# Recognizing the loops and helix of an RteC surface

The bacterial protein RteC presents a site where loops meet helices, and where charged groups, backbone amides and hydrophobic side chains lie close together. A binder must replace the water around the polar groups while fitting against the nonpolar ones. Here the binder is a nanobody, and each trial is compared with the baseline, the best design so far. All structures and outcomes come from a computational model and remain unverified by experiment.

Target sequence: MKQYLFTGRGKNALKKLFIQKVQATITAEMELLNLKIQYPSQFQNRISSLPPSPLYLTDNTNLVEIMELISGLFLSQRVVTHAGTKSPLTEIGRAFEHLFNIKLGDVHKKHESVIKRKPSKATEFLDTLRKAIAEESKKKGYL

Starting nanobody: DVQLQASGGGSVQAGGSLRLSCVASQNDIDYDGFGWYRQVPGSQRERVALISDRGTKYAGSVEGRFTISRDNAKNSIYLQMNNLKPEDSAVYYCRARGDYNYWGQGTQVTVSS

Structure prediction before any mutation:
């Protein structure tokens, strides 16, 4: 028998609160799932109806960096809709707006701006990401 | 490139009010949002207030005393600062987020006790 005696007075209250939050989250997800089953056409392509993402960008993140990701994914043709067809650029853009709680504006215009950048700048953030992964791999001895 | 021009700083006694203004040079850019930040020498710049289509947010130390607002017709962002305290003394910077983060040059606020 394990219990959170006094060492867990505040911890027991925090654990109870955490469990209550998990239970409420599960209940809400089950209710949402039931709605998706009953009304499947209304839930397809409705990013704006999802709960807010818990993820945010740092204050010093430039939104053109996010557009590099979106443009790359779009051009890769690896992103598809529920039906398996190539995703429109706008759908990828809306997904990123939801993921990071940002406003990108005219995603087509922003995509063109990425493409028009000088070669040294067009993939600047993607290159930063590539280097970050390579450095971590090297640091951990896998290279 | 976008330029932000901040103004409205000055010296006031504790309990006083000031209104900071920030004018963006271009109004045809899709900005994600705007903010006011402040910095005391030797410290990191701290977020004071944010405004976007998703609403407003304030640092706890200024909540209820400061109000951020936006006037799209004048392409301006404001920070109304009421009931000022000596600890509010700092250089205040406005910021706009778009493709890049655009910063104003700062305006000094000094609150004397």
């Amino acid at each position: 028998m394990k219990q959170y005696l006094f060492t867990g007075r505040g911890k027991n209250a925090l654990k109870k609160l955490f469990i209550q939050k998990v239970q409420a989250t599960i209940t809400a997800e089950m209710e949402l799932l039931n709605l998706k089953i009953q009304y499947p056409s209304q839930f397809q392509n409705r990013i704006s109806s999802l709960p807010p993402s818990p993820l945010y960008l740092t204050d010093n993140t430039n939104l053109v960096e996010i557009m590099e990701l979106i443009s790359g994914l779009f051009l890769s043709q690896r992103v598809v809709t529920h039906a398996g067809t190539k995703s429109p650029l706008t759908e990828i853009g809306r997904a990123f707006e939801h993921l990071f709680n940002i406003k990108l504006g005219d995603v087509h215009k922003k995509h063109e701006s990425v493409i028009k950048r000088k070669p040294s700048k067009a993939t600047e953030f993607l290159d930063t990401l590539r280097k970050a992964i390579a450095e971590e791999s090297k640091k951990k001895g896998y290279l | 490139d976008v330029q932000l021009q901040a103004s409205g700083g000055g010296s006031v006694q504790a309990g006083g009010s000031l209104r900071l203004s920030c004018v963006a040079s271009q109004n045809d850019i899709d900005y994600d949002g705007f903010g006011w930040y402040r910095q005391v020498p030797g410290s990191q710049r701290e977020r004071v207030a944010l405004i976007s289509d998703r609403g407003t947010k304030y640092a706890g130390s200024v909540e209820g005393r400061f109000t951020i607002s936006r006037d799209n017709a004048k392409n301006s962002i404001y920070l109304q600062m009421n009931n000022l305290k000596p600890e509010d003394s700092a250089v205040y910077y406005c910021r706009a987020r778009g493709d890049y983060n655009y910063w104003g040059q700062g305006t000094q606020v000094t609150v004397s006790s």

Numbering runs sequentially along each chain and follows no antibody scheme. Initially the binder's CDR3 lies along target residues T58 to V64, its CDR1 and CDR2 reach target N101 to K103, and its framework residues Y37 and R47 engage target D59.

## Trial 1: G98I and N101L

The mutations are G to I at position 98 and N to L at position 101. Binder G98 makes a backbone hydrogen bond with target L63, while binder N101 bonds to target N62 and the backbone of D59 to T61.

The variant is predicted to lose much of its affinity. No reliable pose emerges. Leucine cannot replace the amide's hydrogen bonds, and isoleucine may crowd the backbone pairing.

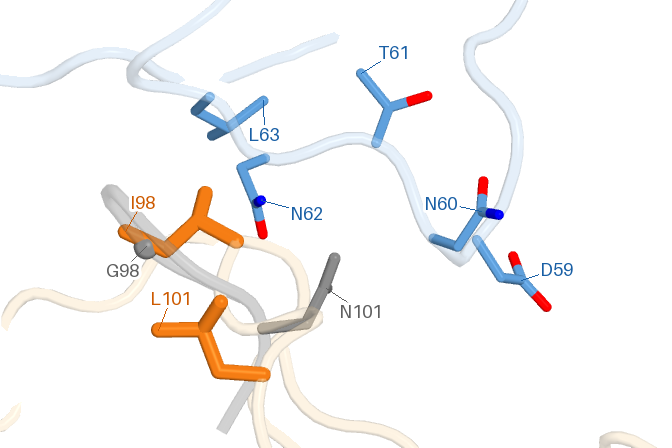
Binder G98I and N101L are overlaid on the baseline pose beside target D59 to L63, with old side chains gray, new ones orange and target residues blue. In every panel, a dashed line is a polar contact in that particular model; the text follows the consensus of the predictions, so the two can differ.

## Trial 2: R97T and G98D

This trial changes R to T at position 97 and G to D at position 98. Binder R97 bonds to the backbone of target T58 and D59 and rests against L63, the partner of binder G98.

The pair greatly weakens predicted binding, and the model cannot place the nanobody with confidence. Threonine probably lacks arginine's reach, and aspartate may be costly to bury.

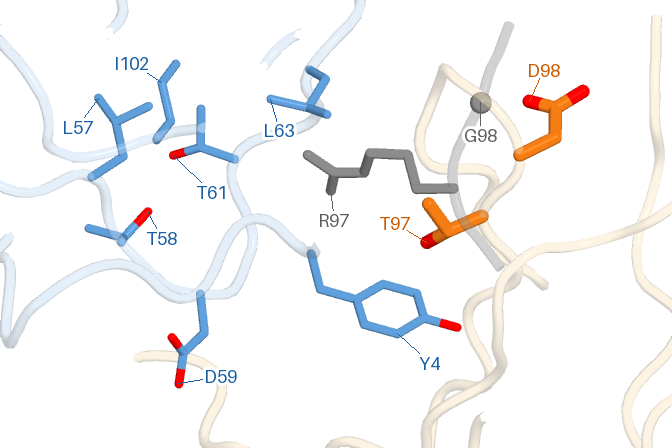
Binder R97T and G98D are shown near target T58, D59 and L63.

## Trial 3: R95K and R97Y

The mutations are R to K at position 95 and R to Y at position 97. Both arginines donate hydrogen bonds to the target backbone around D59.

The computed effect is strongly unfavorable, with no dependable pose. Neither replacement reproduces the spread of donors on a guanidinium group, a plausible cause.

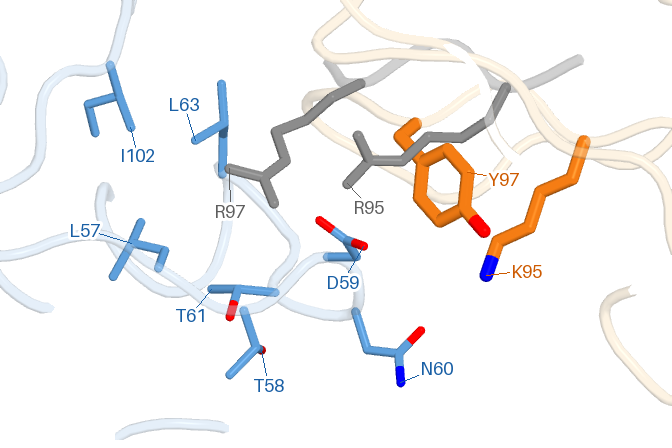
Binder R95K and R97Y are shown beside target L57 to T61.

## Trial 4: G55Y

The mutation is G to Y at position 55, in CDR2, where glycine has no lasting target contact.

The variant is predicted to gain affinity and becomes the baseline. Y55 lies against target Y56 and N101, and binder R54 moves its hydrogen bond from the backbone of target N101 to that of I102. The ring probably helps by covering previously unused surface.

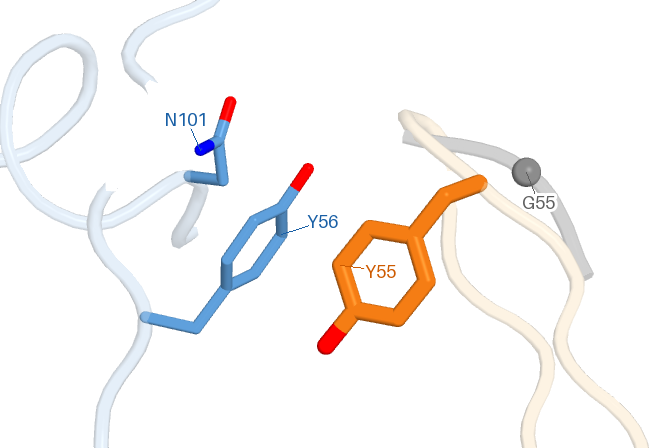
Binder G55Y is shown with target Y56 and N101, the old binder overlaid on the new pose.

## Trial 5: D28I and G98A

This trial changes D to I at position 28 and G to A at position 98. Binder D28 has no stable target contact, and G98 pairs with the backbone of target L63.

The mutations strengthen predicted binding, and both are carried forward. A98 preserves the pairing, while I28 makes no steady contact. Binder I29 gains a backbone hydrogen bond to target K103, and R97 bonds to the backbone of T61. Binder D30 loses target G105, R54 loses its bond to I102, and Y55 leaves target N101. Alanine may steady CDR3 without crowding it, but neither mutation can be credited alone.

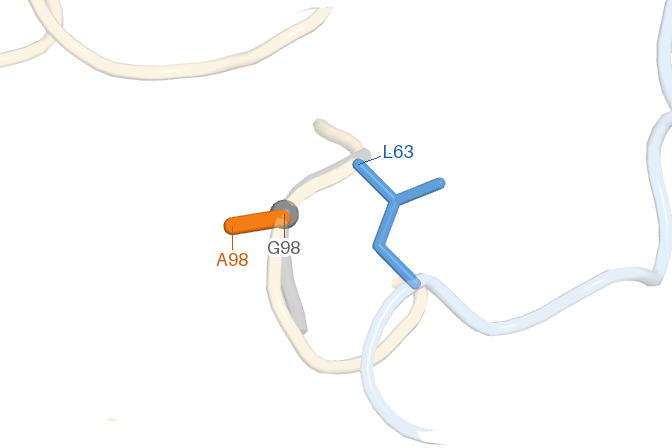
Binder G98A is shown beside target L63.

## Trial 6: S52G and K57R

The mutations are S to G at position 52 and K to R at position 57. Neither CDR2 residue consistently touches the target.

The modelled effect is unfavorable. R57 packs against target Y56 and hydrogen-bonds to it, but binder Y55 loses that partner, and binder D99 loses its salt bridge to target K110. Arginine may simply displace a useful contact, and glycine may loosen the loop.

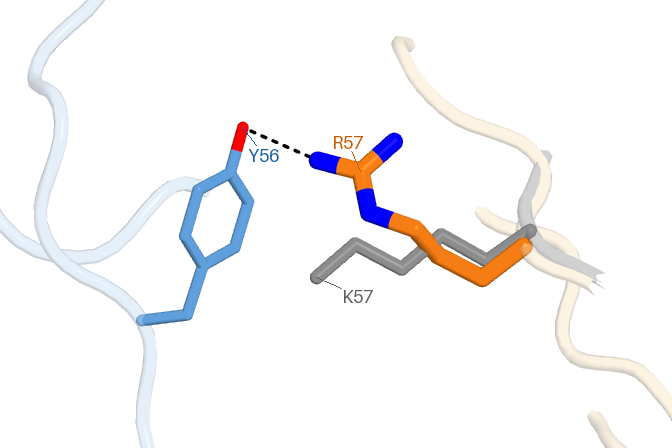
Binder K57R is shown beside target Y56.

## Trial 7: D53A and R97Y

This trial changes D to A at position 53 and R to Y at position 97. Binder D53 forms a salt bridge with target K103, and R97 spans T58, T61 and L63.

The variant is expected to lose affinity sharply. It has no credible pose, perhaps because polar anchors are removed on both target loops at once.

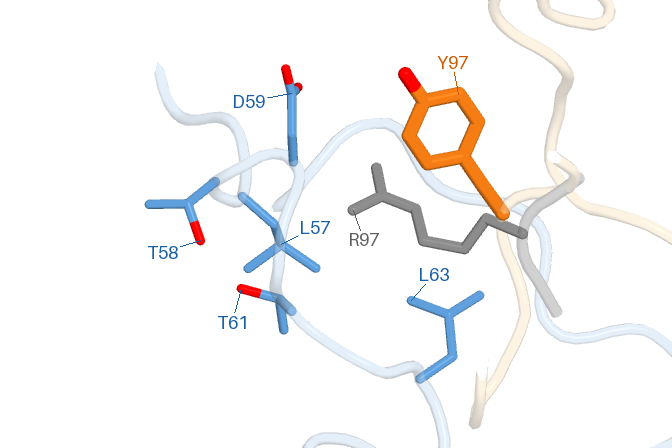
Binder R97Y is overlaid on the baseline pose near target T58, T61 and L63.

## Trial 8: Y31L and S52G

The mutations are Y to L at position 31 and S to G at position 52. Binder Y31 only grazes target K103, and S52 has no steady partner.

The pair weakens predicted binding. Neither position changes its contacts, yet binder R54 loses its packing on target N101, R97 its bond to T61, and D99 its packing on K110. Both trials containing G52 fare worse, which suggests, without proving, that serine supports the shape of CDR2.

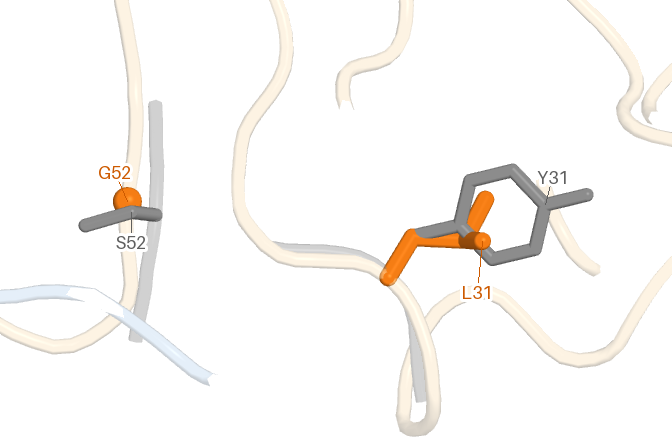
Binder Y31L and S52G are shown, with no target residue near enough to draw.

## Trial 9: Y31L and G33N

Here Y to L at position 31 accompanies G to N at position 33. In CDR1, Y31 brushes target K103 and G33 makes no persistent contact.

The computed effect is favorable, and both mutations enter the baseline. L31 still only brushes K103, and N33 finds no steady partner. Binder Y55 regains target N101, while D99 loses target K110. These contacts do not clearly explain the gain, which may come from loop shape.

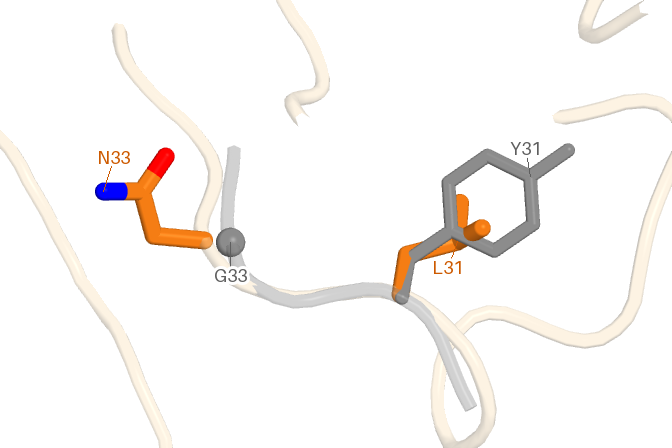
Binder Y31L and G33N are shown, with no target residue within drawing range.

## Trial 10: R97F

The mutation is R to F at position 97. The arginine bonds to the backbone of target T58 and T61 and lies against L63.

The variant is predicted to lose a great deal of affinity. F97 keeps the L63 contact but cannot make the hydrogen bonds, and the pose shifts. Binder D32 leaves target L63 and I102 for K110, and N33 engages K103 as I29 releases it. This lone mutation suggests that hydrophobic packing cannot substitute for arginine's reach and donors.

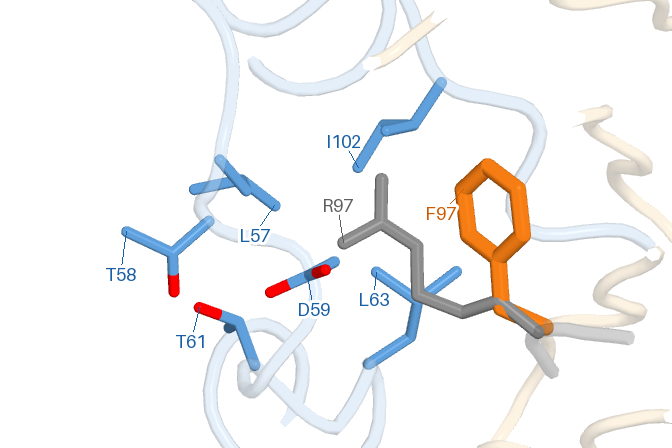
Binder R97F is shown near target T58, T61 and L63.

## Trial 11: L50W and D53L

This trial changes L to W at position 50 and D to L at position 53. Binder L50 lightly touches target D59, and D53 pairs with K103.

The mutations severely weaken modelled binding. W50 packs against target D59 and L53 against K103, but the salt bridge is gone. Binder Y37 also loses its packing on D59, and Y55 on target N101. Nonpolar bulk is probably a poor partner for these charged residues.

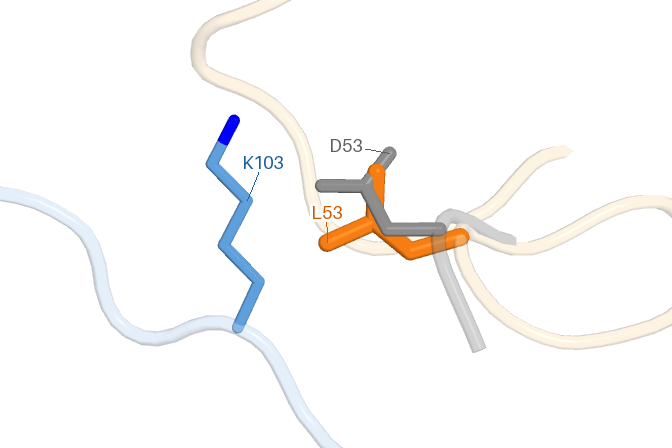
Binder D53L is shown beside target K103.

## Trial 12: L50F and R97S

The mutations are L to F at position 50 and R to S at position 97. Binder L50 sits at the edge of target D59, while R97 holds the neighboring backbone.

The predicted effect is strongly unfavorable, and the pose is unresolved. Serine is probably too short to replace arginine, though phenylalanine may also interfere.

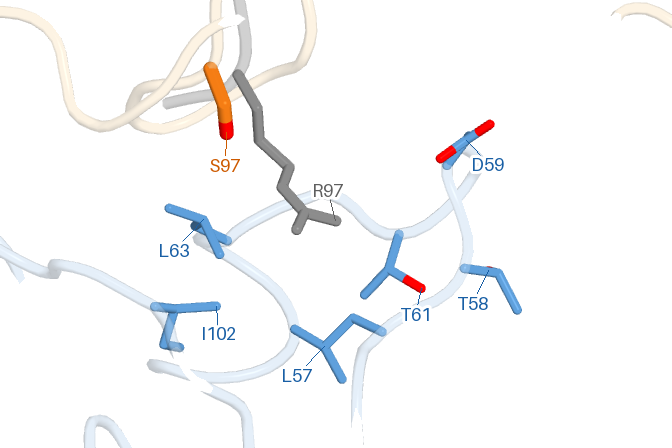
Binder R97S is shown near target T58, T61 and L63.

## Trial 13: I29E and R95H

This trial changes I to E at position 29 and R to H at position 95. The backbone of binder I29 bonds to target K103, and R95 bonds to the backbone of D59.

The variant is expected to lose affinity. E29 retains the backbone bond, but H95 has no steady contact. Target D59 also loses its packing with binder Y37 and its bond to binder N101. Histidine may be too short to secure this loop.

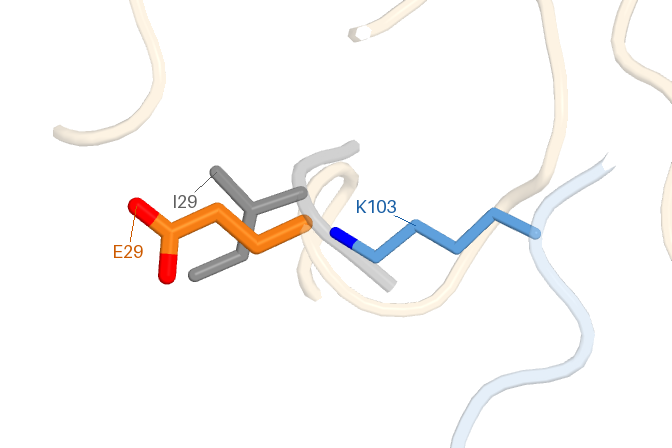
Binder I29E is shown beside target K103.

## Trial 14: D32S and R95K

The mutations are D to S at position 32 and R to K at position 95. Binder D32 packs against target L63 and I102 and bonds to the backbone of K103, while R95 holds the backbone of D59.

The pair weakens predicted binding. Both hydrogen bonds survive, and binder R97 adds one to D59, but S32 packs against K103 instead of L63 and I102. The smaller side chain may leave a gap, although lysine could share responsibility.

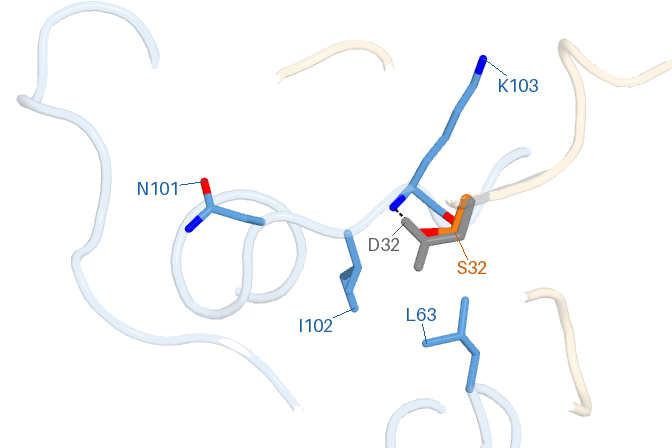
Binder D32S is shown with target L63, N101, I102 and K103.

## Trial 15: D99E and Y100N

This trial changes D to E at position 99 and Y to N at position 100. Binder D99 pairs with the backbone of target L63 and V64, and Y100 covers N62 and V64.

The computed effect is unfavorable. E99 keeps the pairing, but N100 scarcely reaches either of tyrosine's partners, and binder N101 loses its bond to target N60. The loss of aromatic surface is a likely contributor.

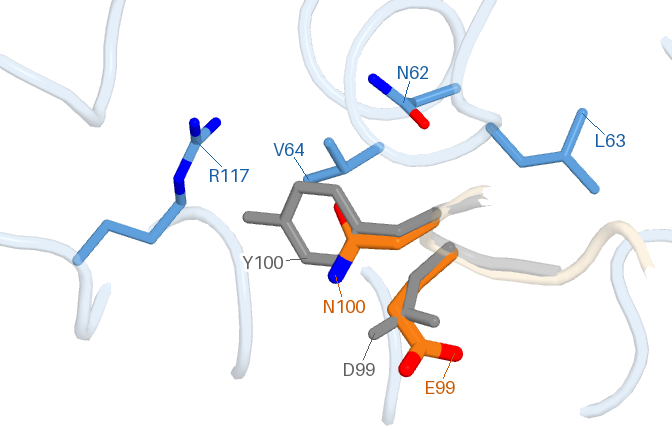
Binder D99E and Y100N are shown with target N62, L63, V64 and R117.

## The resulting design

The best design is the baseline from trial 9, carrying D28I, Y31L, G33N, G55Y and G98A. It is predicted to bind far better than the starting nanobody, with a confidently modelled interface.

Final sequence: DVQLQASGGGSVQAGGSLRLSCVASQNIIDLDNFGWYRQVPGSQRERVALISDRYTKYAGSVEGRFTISRDNAKNSIYLQMNNLKPEDSAVYYCRARADYNYWGQGTQVTVSS

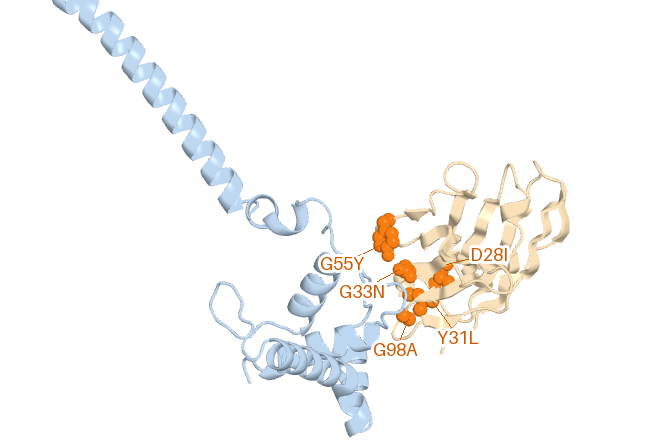
The final complex is shown with the target pale blue, the binder pale orange and the changed side chains as orange spheres.

## What this site asks of a binder

The predictions favor long, precisely placed hydrogen-bond donors along the target loop from T58 to N62. Binder R97 has the clearest support, since every variant replacing it fares far worse. R95 and the amide of binder N101 complete this network, with Y37 and R47 engaging target D59.

At target L63 and V64, the model favors backbone pairing through binder positions 98 and 99, with a small residue at 98. Aromatic side chains suit binder position 55, against target Y56 and N101, and position 100, against N62 and V64. Around target K103, the preferred design keeps aspartates at binder positions 32 and 53 and a backbone bond from position 29.

The predictions discourage trading polar anchors for hydrophobic bulk, enlarging position 50 beside target D59, and placing glycine at position 52, although the last two rest only on paired mutations.